The target is a polymerase nucleotidyl transferase domain-containing protein from an Anaerolineales bacterium, and the sequence used may represent a single domain. The site combines a helical face with a neighbouring strand, and the binder is a nanobody.

Target sequence: MIRQELPKHLEQREHNAIFDCSQRLKVKLANSLVNLQLFGSKARGDFNEDSDIDLLVIIAGLKPPIRWLIYEVAADCSLQYDVLINTHVLDKQRWDEIERHQDTLWREIERDGVPLLDLTPITAQ

Starting nanobody: QVQLQESGGGLVQAGGSLRLSCAASGRTFSSLSAGWFRQAPGKEREFVAAINPSGSSTNYADSVKGRFTISRDNAKNTVYLQMNSLKPEDTAVYYCAAFKLDEYTFTVAYWGQGTQVTVSS

Predicted starting complex, target first:
Amino acid sequence: MIRQELPKHLEQREHNAIFDCSQRLKVKLANSLVNLQLFGSKARGDFNEDSDIDLLVIIAGLKPPIRWLIYEVAADCSLQYDVLINTHVLDKQRWDEIERHQDTLWREIERDGVPLLDLTPITAQ
Amino acid sequence: QVQLQESGGGLVQAGGSLRLSCAASGRTFSSLSAGWFRQAPGKEREFVAAINPSGSSTNYADSVKGRFTISRDNAKNTVYLQMNSLKPEDTAVYYCAAFKLDEYTFTVAYWGQGTQVTVSS
């Protein structure tokens, strides 16, 4: 069985933030959460000191309350772990349009995306 | 770099009003969205209201629509939350936040320290 691991170049607090944020979103959003991926410089390893953690969040039936729920989780994790989480929240229909046109965001996810829904926990405690 | 300081919290009777202020230091505050989050005892932090950099677009949680008004004065680097028709369930610590918000992206850049609002029956 092949397990999904976060990139090894991440700091421990970044690992913890991504894992915790992912788990909280999975619990709160359940069936609405279609896709969750790490991308950008933290996925690639070409980040600098000021780089954000970029998360793609794709939701079936996205509405304002769900959008702000995602922002709440991301903001709380950013505070708790002292990291910067930048969420990219899209409705599935909007994502399908982006994919069909192969827009820049789709190409970046295709190239660099790290799936988070099957993430193996790093629980050495 | 931006630092945020909330003020205007306190004890108020139900049906009353309070105005919260969030004063920012730093030249980049006017280029950021700003908003208010709140945390009641034993609950997670929840969104209350947001305003874009120019002040032309606002968003509110359903629980506060029609009662709360967010505004900003960029000349003073200040964001306000006018809270009317207060209810006991509005009791919480209110946090100011500055954040980047685009069509589908959101990042909190700075948090304030919080100000207590207590609404008695």

Residues are numbered sequentially along each chain, without an antibody scheme. The target's helical face presents Trp68, Tyr71, Glu72, Ala75 and Leu79, and its strand runs from Leu84 to Leu90. All structures and binding outcomes here come from a model, and none is measured. Each step is compared with its parent, the best design up to that point.

## Step 1: positions 105 and 106

Thr105Arg+Phe106Leu is predicted to bind far worse. In the parent's CDR3 loop, Thr105 rests against target His88, while Phe106 lies on target Tyr71 and Ala75 and hydrogen-bonds through its backbone to Thr87. The variant cannot be placed reliably, and this step alone does not separate the two replacements.

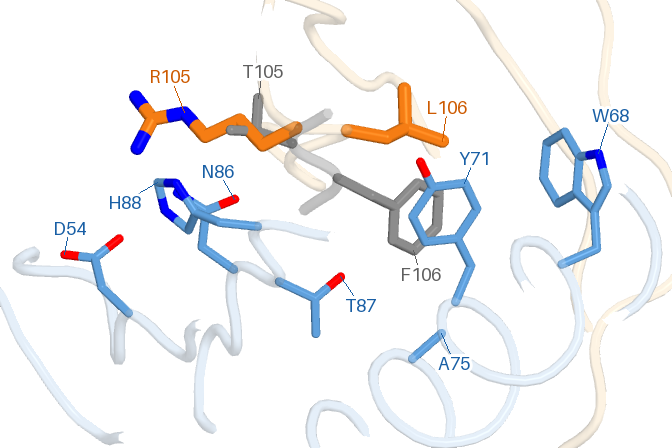
Thr105Arg+Phe106Leu, with old side chains in gray, new ones in orange and target residues, including Tyr71, Ala75 and His88, in blue. Each close-up shows one of several predicted models, with close polar atoms joined by dashes; some don't hold up in repeat predictions, and the text doesn't count them.

## Step 2: position 106

Phe106Met makes binding much less likely, by the model, and leaves no dependable pose. Methionine is hydrophobic but flexible, so the surface formed by target Tyr71 and Ala75 may need the flat, rigid face of a ring.

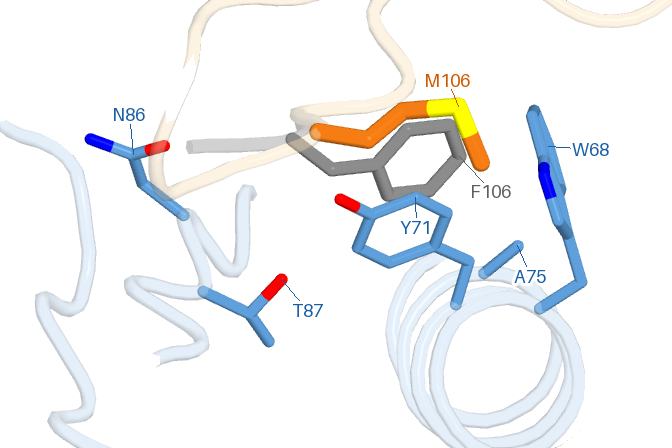
Phe106Met overlaid on the parent's pose, near target Trp68, Tyr71 and Ala75.

## Step 3: positions 106 and 107

With Phe106Glu+Thr107Ser, predicted binding is far worse. Binder Thr107 both packs against and hydrogen-bonds to target Asn86 in the parent. Serine keeps the hydroxyl but lacks the methyl, and glutamate would bring a charge to a largely nonpolar patch. Either could be costly, although the variant's contacts remain uncertain.

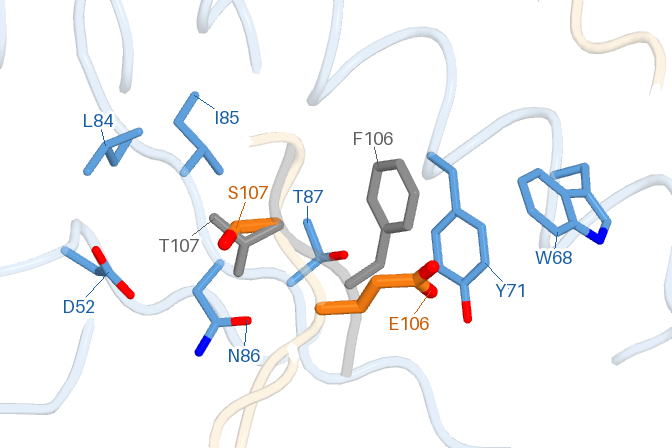
Phe106Glu+Thr107Ser overlaid on the parent's pose, near target Tyr71, Asn86 and Thr87.

## Step 4: position 106

Phe106Tyr is also predicted to bind far worse, with no convincing placement. Tyrosine adds only a hydroxyl to the ring, so aromatic character alone appears insufficient. The space by target Tyr71 and Ala75 may lack room or a hydrogen-bond partner for that group.

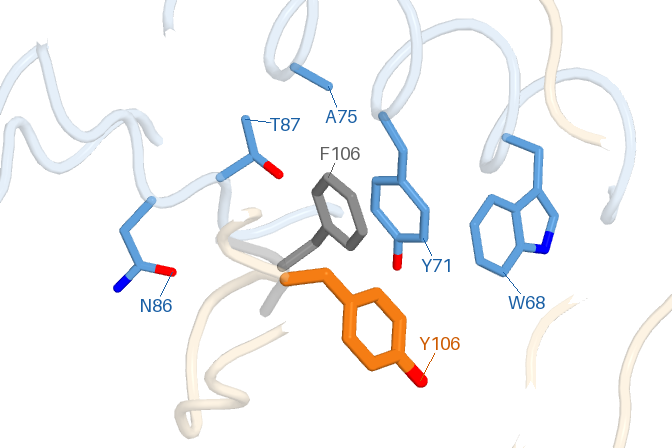
Phe106Tyr overlaid on the parent's pose, beside target Tyr71, Ala75 and Thr87.

## Step 5: positions 99 and 104

Phe99Ser+Tyr104His is much less likely to bind, by the model. In the parent's CDR3, Phe99 leans on target Trp68, and Tyr104 meets target Leu90 while pairing its backbone with Val89. Both replacements reduce nonpolar surface, a plausible cause that cannot be checked without a reliable pose.

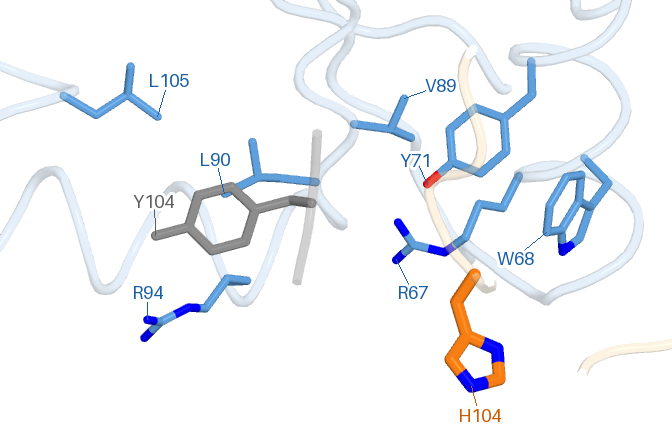
Tyr104His overlaid on the parent's pose, with target Val89, Leu90 and Arg94.

## Step 6: position 106

Phe106Leu alone is predicted to bind far worse, so it would suffice to explain step 1. Its contacts are unresolved, but branched leucine probably cannot reproduce the ring's fit against target Tyr71 and Ala75.

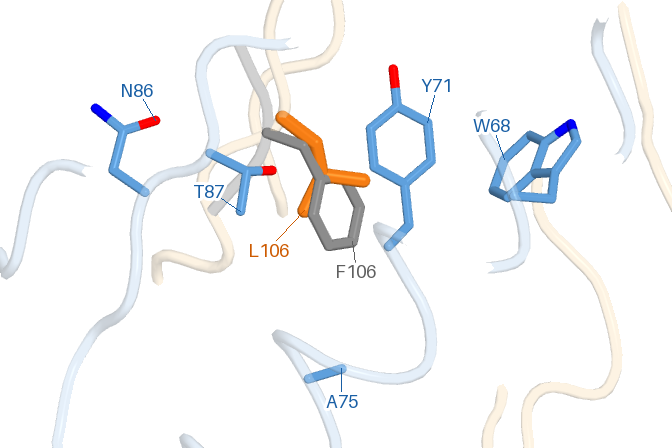
Phe106Leu with target Trp68, Tyr71, Ala75 and Thr87.

## Step 7: positions 101, 104 and 105

The model rates Leu101Phe+Tyr104Asn+Thr105Asn far less likely to bind. In the parent, CDR3 residue Leu101 sits against target Trp68 and Tyr71, and the other two contact target Leu90 and His88. A larger ring might crowd the helix, and polar asparagines might cover the strand poorly, but no trustworthy pose distinguishes these explanations.

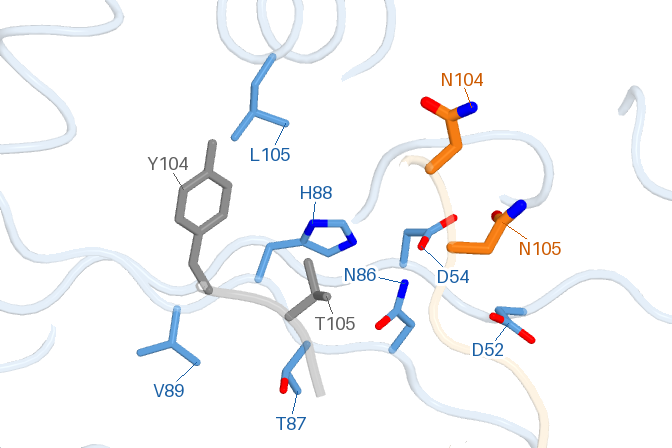
Tyr104Asn+Thr105Asn overlaid on the parent's pose, near target Thr87, His88 and Val89.

## Step 8: positions 99, 103 and 104

Phe99Ile+Glu103Tyr+Tyr104His is predicted to bind far worse, and the starting design remains the parent. Binder Glu103 only grazes target Arg67, whereas the other two positions make firmer contacts with target Trp68 and Leu90. The variant has no settled pose. It shares Tyr104His with step 5, but neither step isolates that replacement.

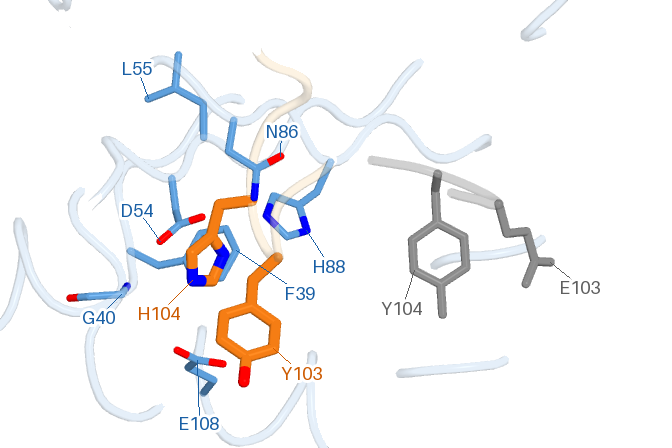
Glu103Tyr+Tyr104His overlaid on the parent's pose, with target Asp54, Asn86 and His88.

## Step 9: position 104

Tyr104Ile is predicted to bind better and becomes the parent. Isoleucine preserves both the backbone hydrogen bond to target Val89 and the packing against Leu90, while neighbouring binder Glu103 gains a salt bridge to target Arg94. A hydrophobic, beta-branched side chain suits an extended strand, and its smaller size may let the adjacent glutamate reach the arginine.

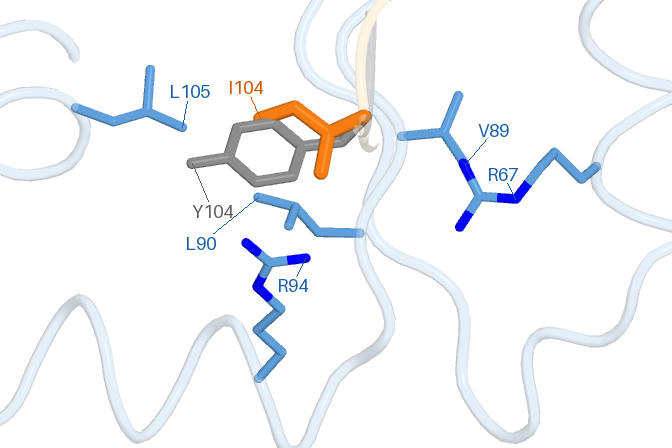
Tyr104Ile beside target Val89, Leu90 and Arg94.

## Step 10: positions 102, 105 and 108

Asp102Gly+Thr105Ser+Val108Ile is more likely to bind, by the model, and all three CDR3 replacements are carried forward. Position 102 has no persistent target contact before or after. Ser105 exchanges threonine's packing on target His88 for glancing contacts with Tyr71, Asn86, Thr87 and His88, and Ile108 lies on target Ala75 as valine does. Glycine may ease the loop's turn and isoleucine may fill more space, but the contacts do not identify the source of the gain.

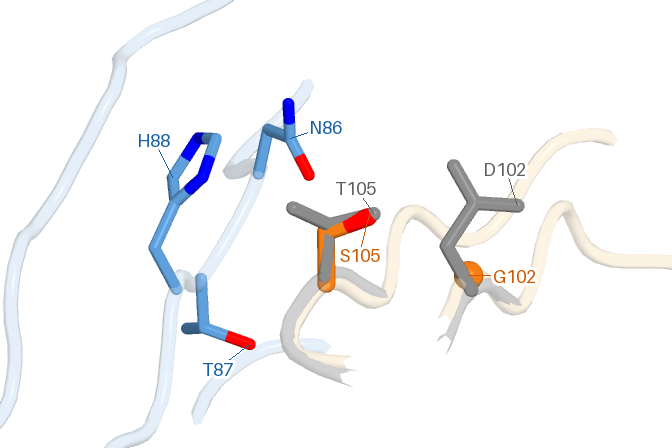
Asp102Gly+Thr105Ser with target Asn86, Thr87 and His88.

## Step 11: positions 59 and 104

Predicted binding is far worse for Asn59Met+Ile104Thr, which cannot be positioned with confidence. In the parent, Asn59 of CDR2 rests on target Trp68. Threonine keeps the branching at 104 but offers less nonpolar surface to target Leu90. This fits the losses that accompany histidine and asparagine there, although the longer methionine could also be responsible.

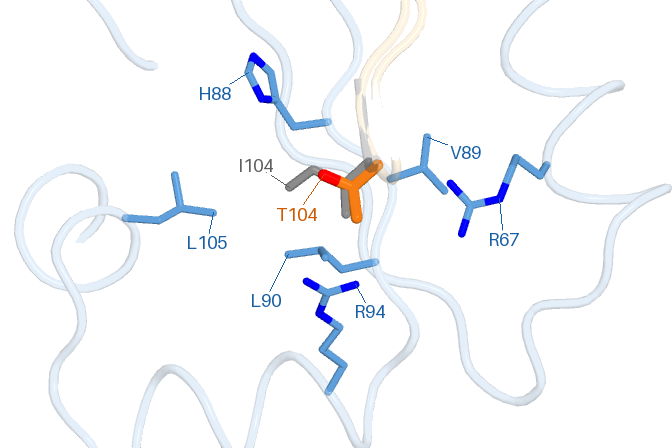
Ile104Thr near target His88, Val89 and Leu90.

## Step 12: positions 57 and 109

Ser57Thr+Ala109Leu is predicted to bind better, and both replacements enter the parent. CDR2 position 57 makes no lasting contact with either side chain. In CDR3, Leu109 just reaches target Leu84, where alanine has no steady partner. This hydrophobic contact may help, but it is too light to explain the result securely.

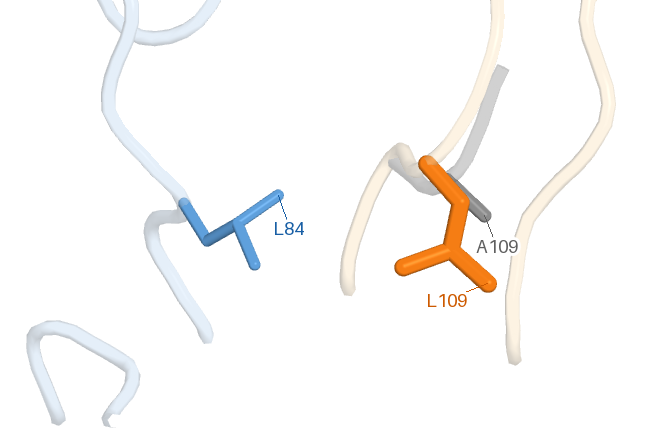
Ala109Leu beside target Leu84.

## Step 13: positions 31, 101 and 108

Ser31Thr+Leu101Trp+Ile108Val is less likely to bind, by the model, and is not kept. CDR1 position 31 has no steady contact either way. Trp101 retains target Trp68 but loses Tyr71, and Val108 only brushes target Ala75 and Leu84. Around target Trp68, binder Phe99 loses its packing, while binder Asn59 gains a hydrogen bond and Phe106 a packing contact. The bulky indole may rearrange this cluster unfavorably, though the shorter side chain at 108 could contribute.

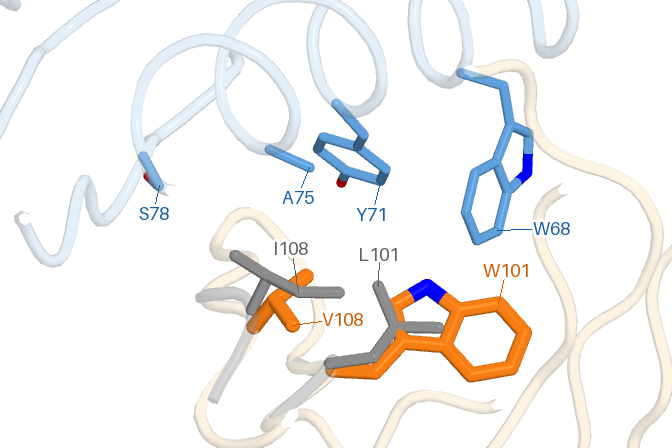
Leu101Trp+Ile108Val with target Trp68, Tyr71 and Ala75.

## Step 14: positions 105 and 106

Ser105Arg+Phe106Met is predicted to bind far worse and yields no reliable complex. Ser105 touches the target only lightly in the parent, whereas Phe106 still links the target's helix to its strand. Given step 2, loss of the ring is the likely cause, and arginine's own effect remains unknown.

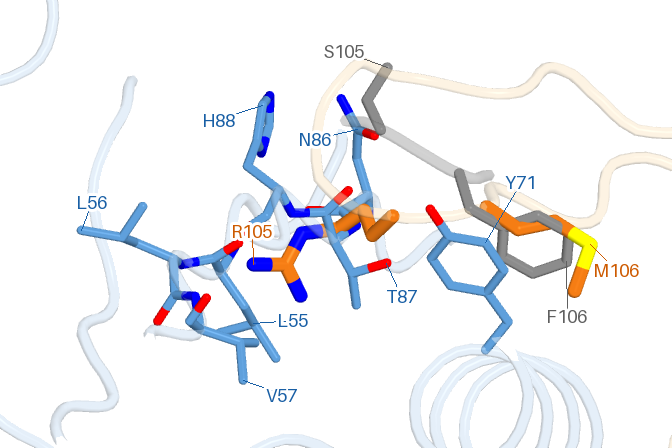
Ser105Arg+Phe106Met overlaid on the parent's pose, near target Tyr71, Thr87 and His88.

## Step 15: positions 105 and 109

Ser105Ala+Leu109Arg is predicted to bind worse, leaving the parent unchanged. Ala105 still skims target Asn86, Thr87 and His88, but no longer Tyr71. Arg109 trades the light contact with target Leu84 for a salt bridge to Asp52. That ion pair may not repay the cost of removing water from the charges, or the missing serine hydroxyl may matter.

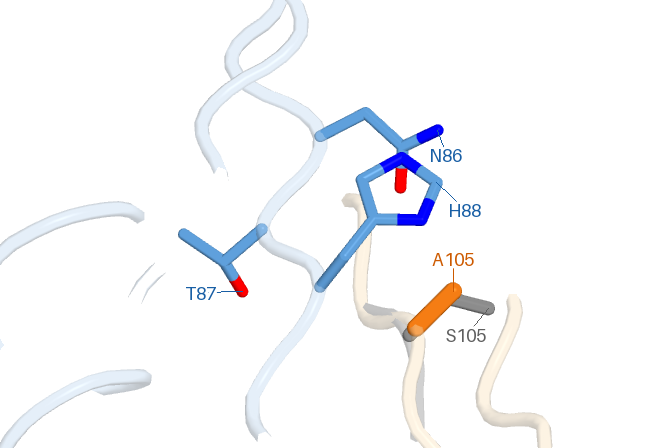
Ser105Ala beside target Asn86, Thr87 and His88.

## Resulting design and site preferences

The best design comes from step 12 and carries Ser57Thr+Asp102Gly+Tyr104Ile+Thr105Ser+Val108Ile+Ala109Leu. It is predicted to bind far better than the starting nanobody, with moderate confidence in the modelled interface.

Final nanobody: QVQLQESGGGLVQAGGSLRLSCAASGRTFSSLSAGWFRQAPGKEREFVAAINPSGSTTNYADSVKGRFTISRDNAKNTVYLQMNSLKPEDTAVYYCAAFKLGEISFTILYWGQGTQVTVSS

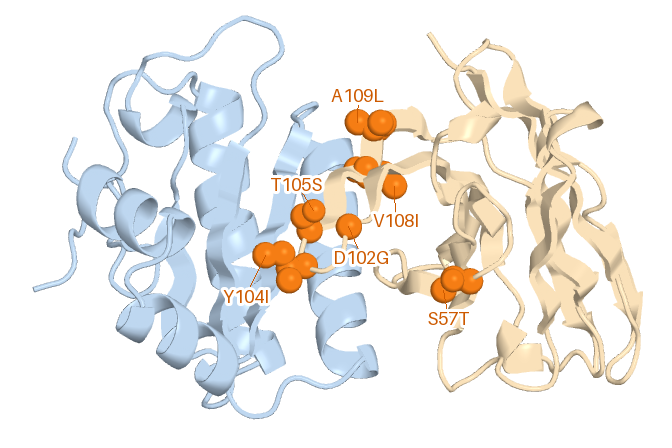
The final complex, with the target in pale blue, the binder in pale orange and side chains that differ from the start as orange spheres.

The predictions favor a CDR3 that pairs with the target's strand while laying nonpolar side chains on its helix. Binder Ile104 and Phe106 hydrogen-bond to the backbone of target Val89 and Thr87, and binder Thr107 engages Asn86. Binder Phe47, Ala50, Asn59, Phe99 and Leu101 surround target Trp68, while binder Ile108 and Trp111 cover Ala75, the tryptophan also reaching Leu79. Framework Phe37 and Phe47 meet target Glu72, and binder Glu44 and Glu103 form salt bridges with target Lys28 and Arg94, respectively.

The clearest predicted preferences are for phenylalanine at binder position 106 and for hydrophobic isoleucine over tyrosine at 104. Gly102, Ser105 and Ile108 are favored as a group, as are Thr57 and Leu109. The predictions argue against replacing Phe106, even with leucine, methionine or tyrosine. With less certainty, because these replacements occur only in combinations, they also disfavor smaller polar residues at 104, loss of the ring at 99, aromatic bulk at 101 and arginine at 109.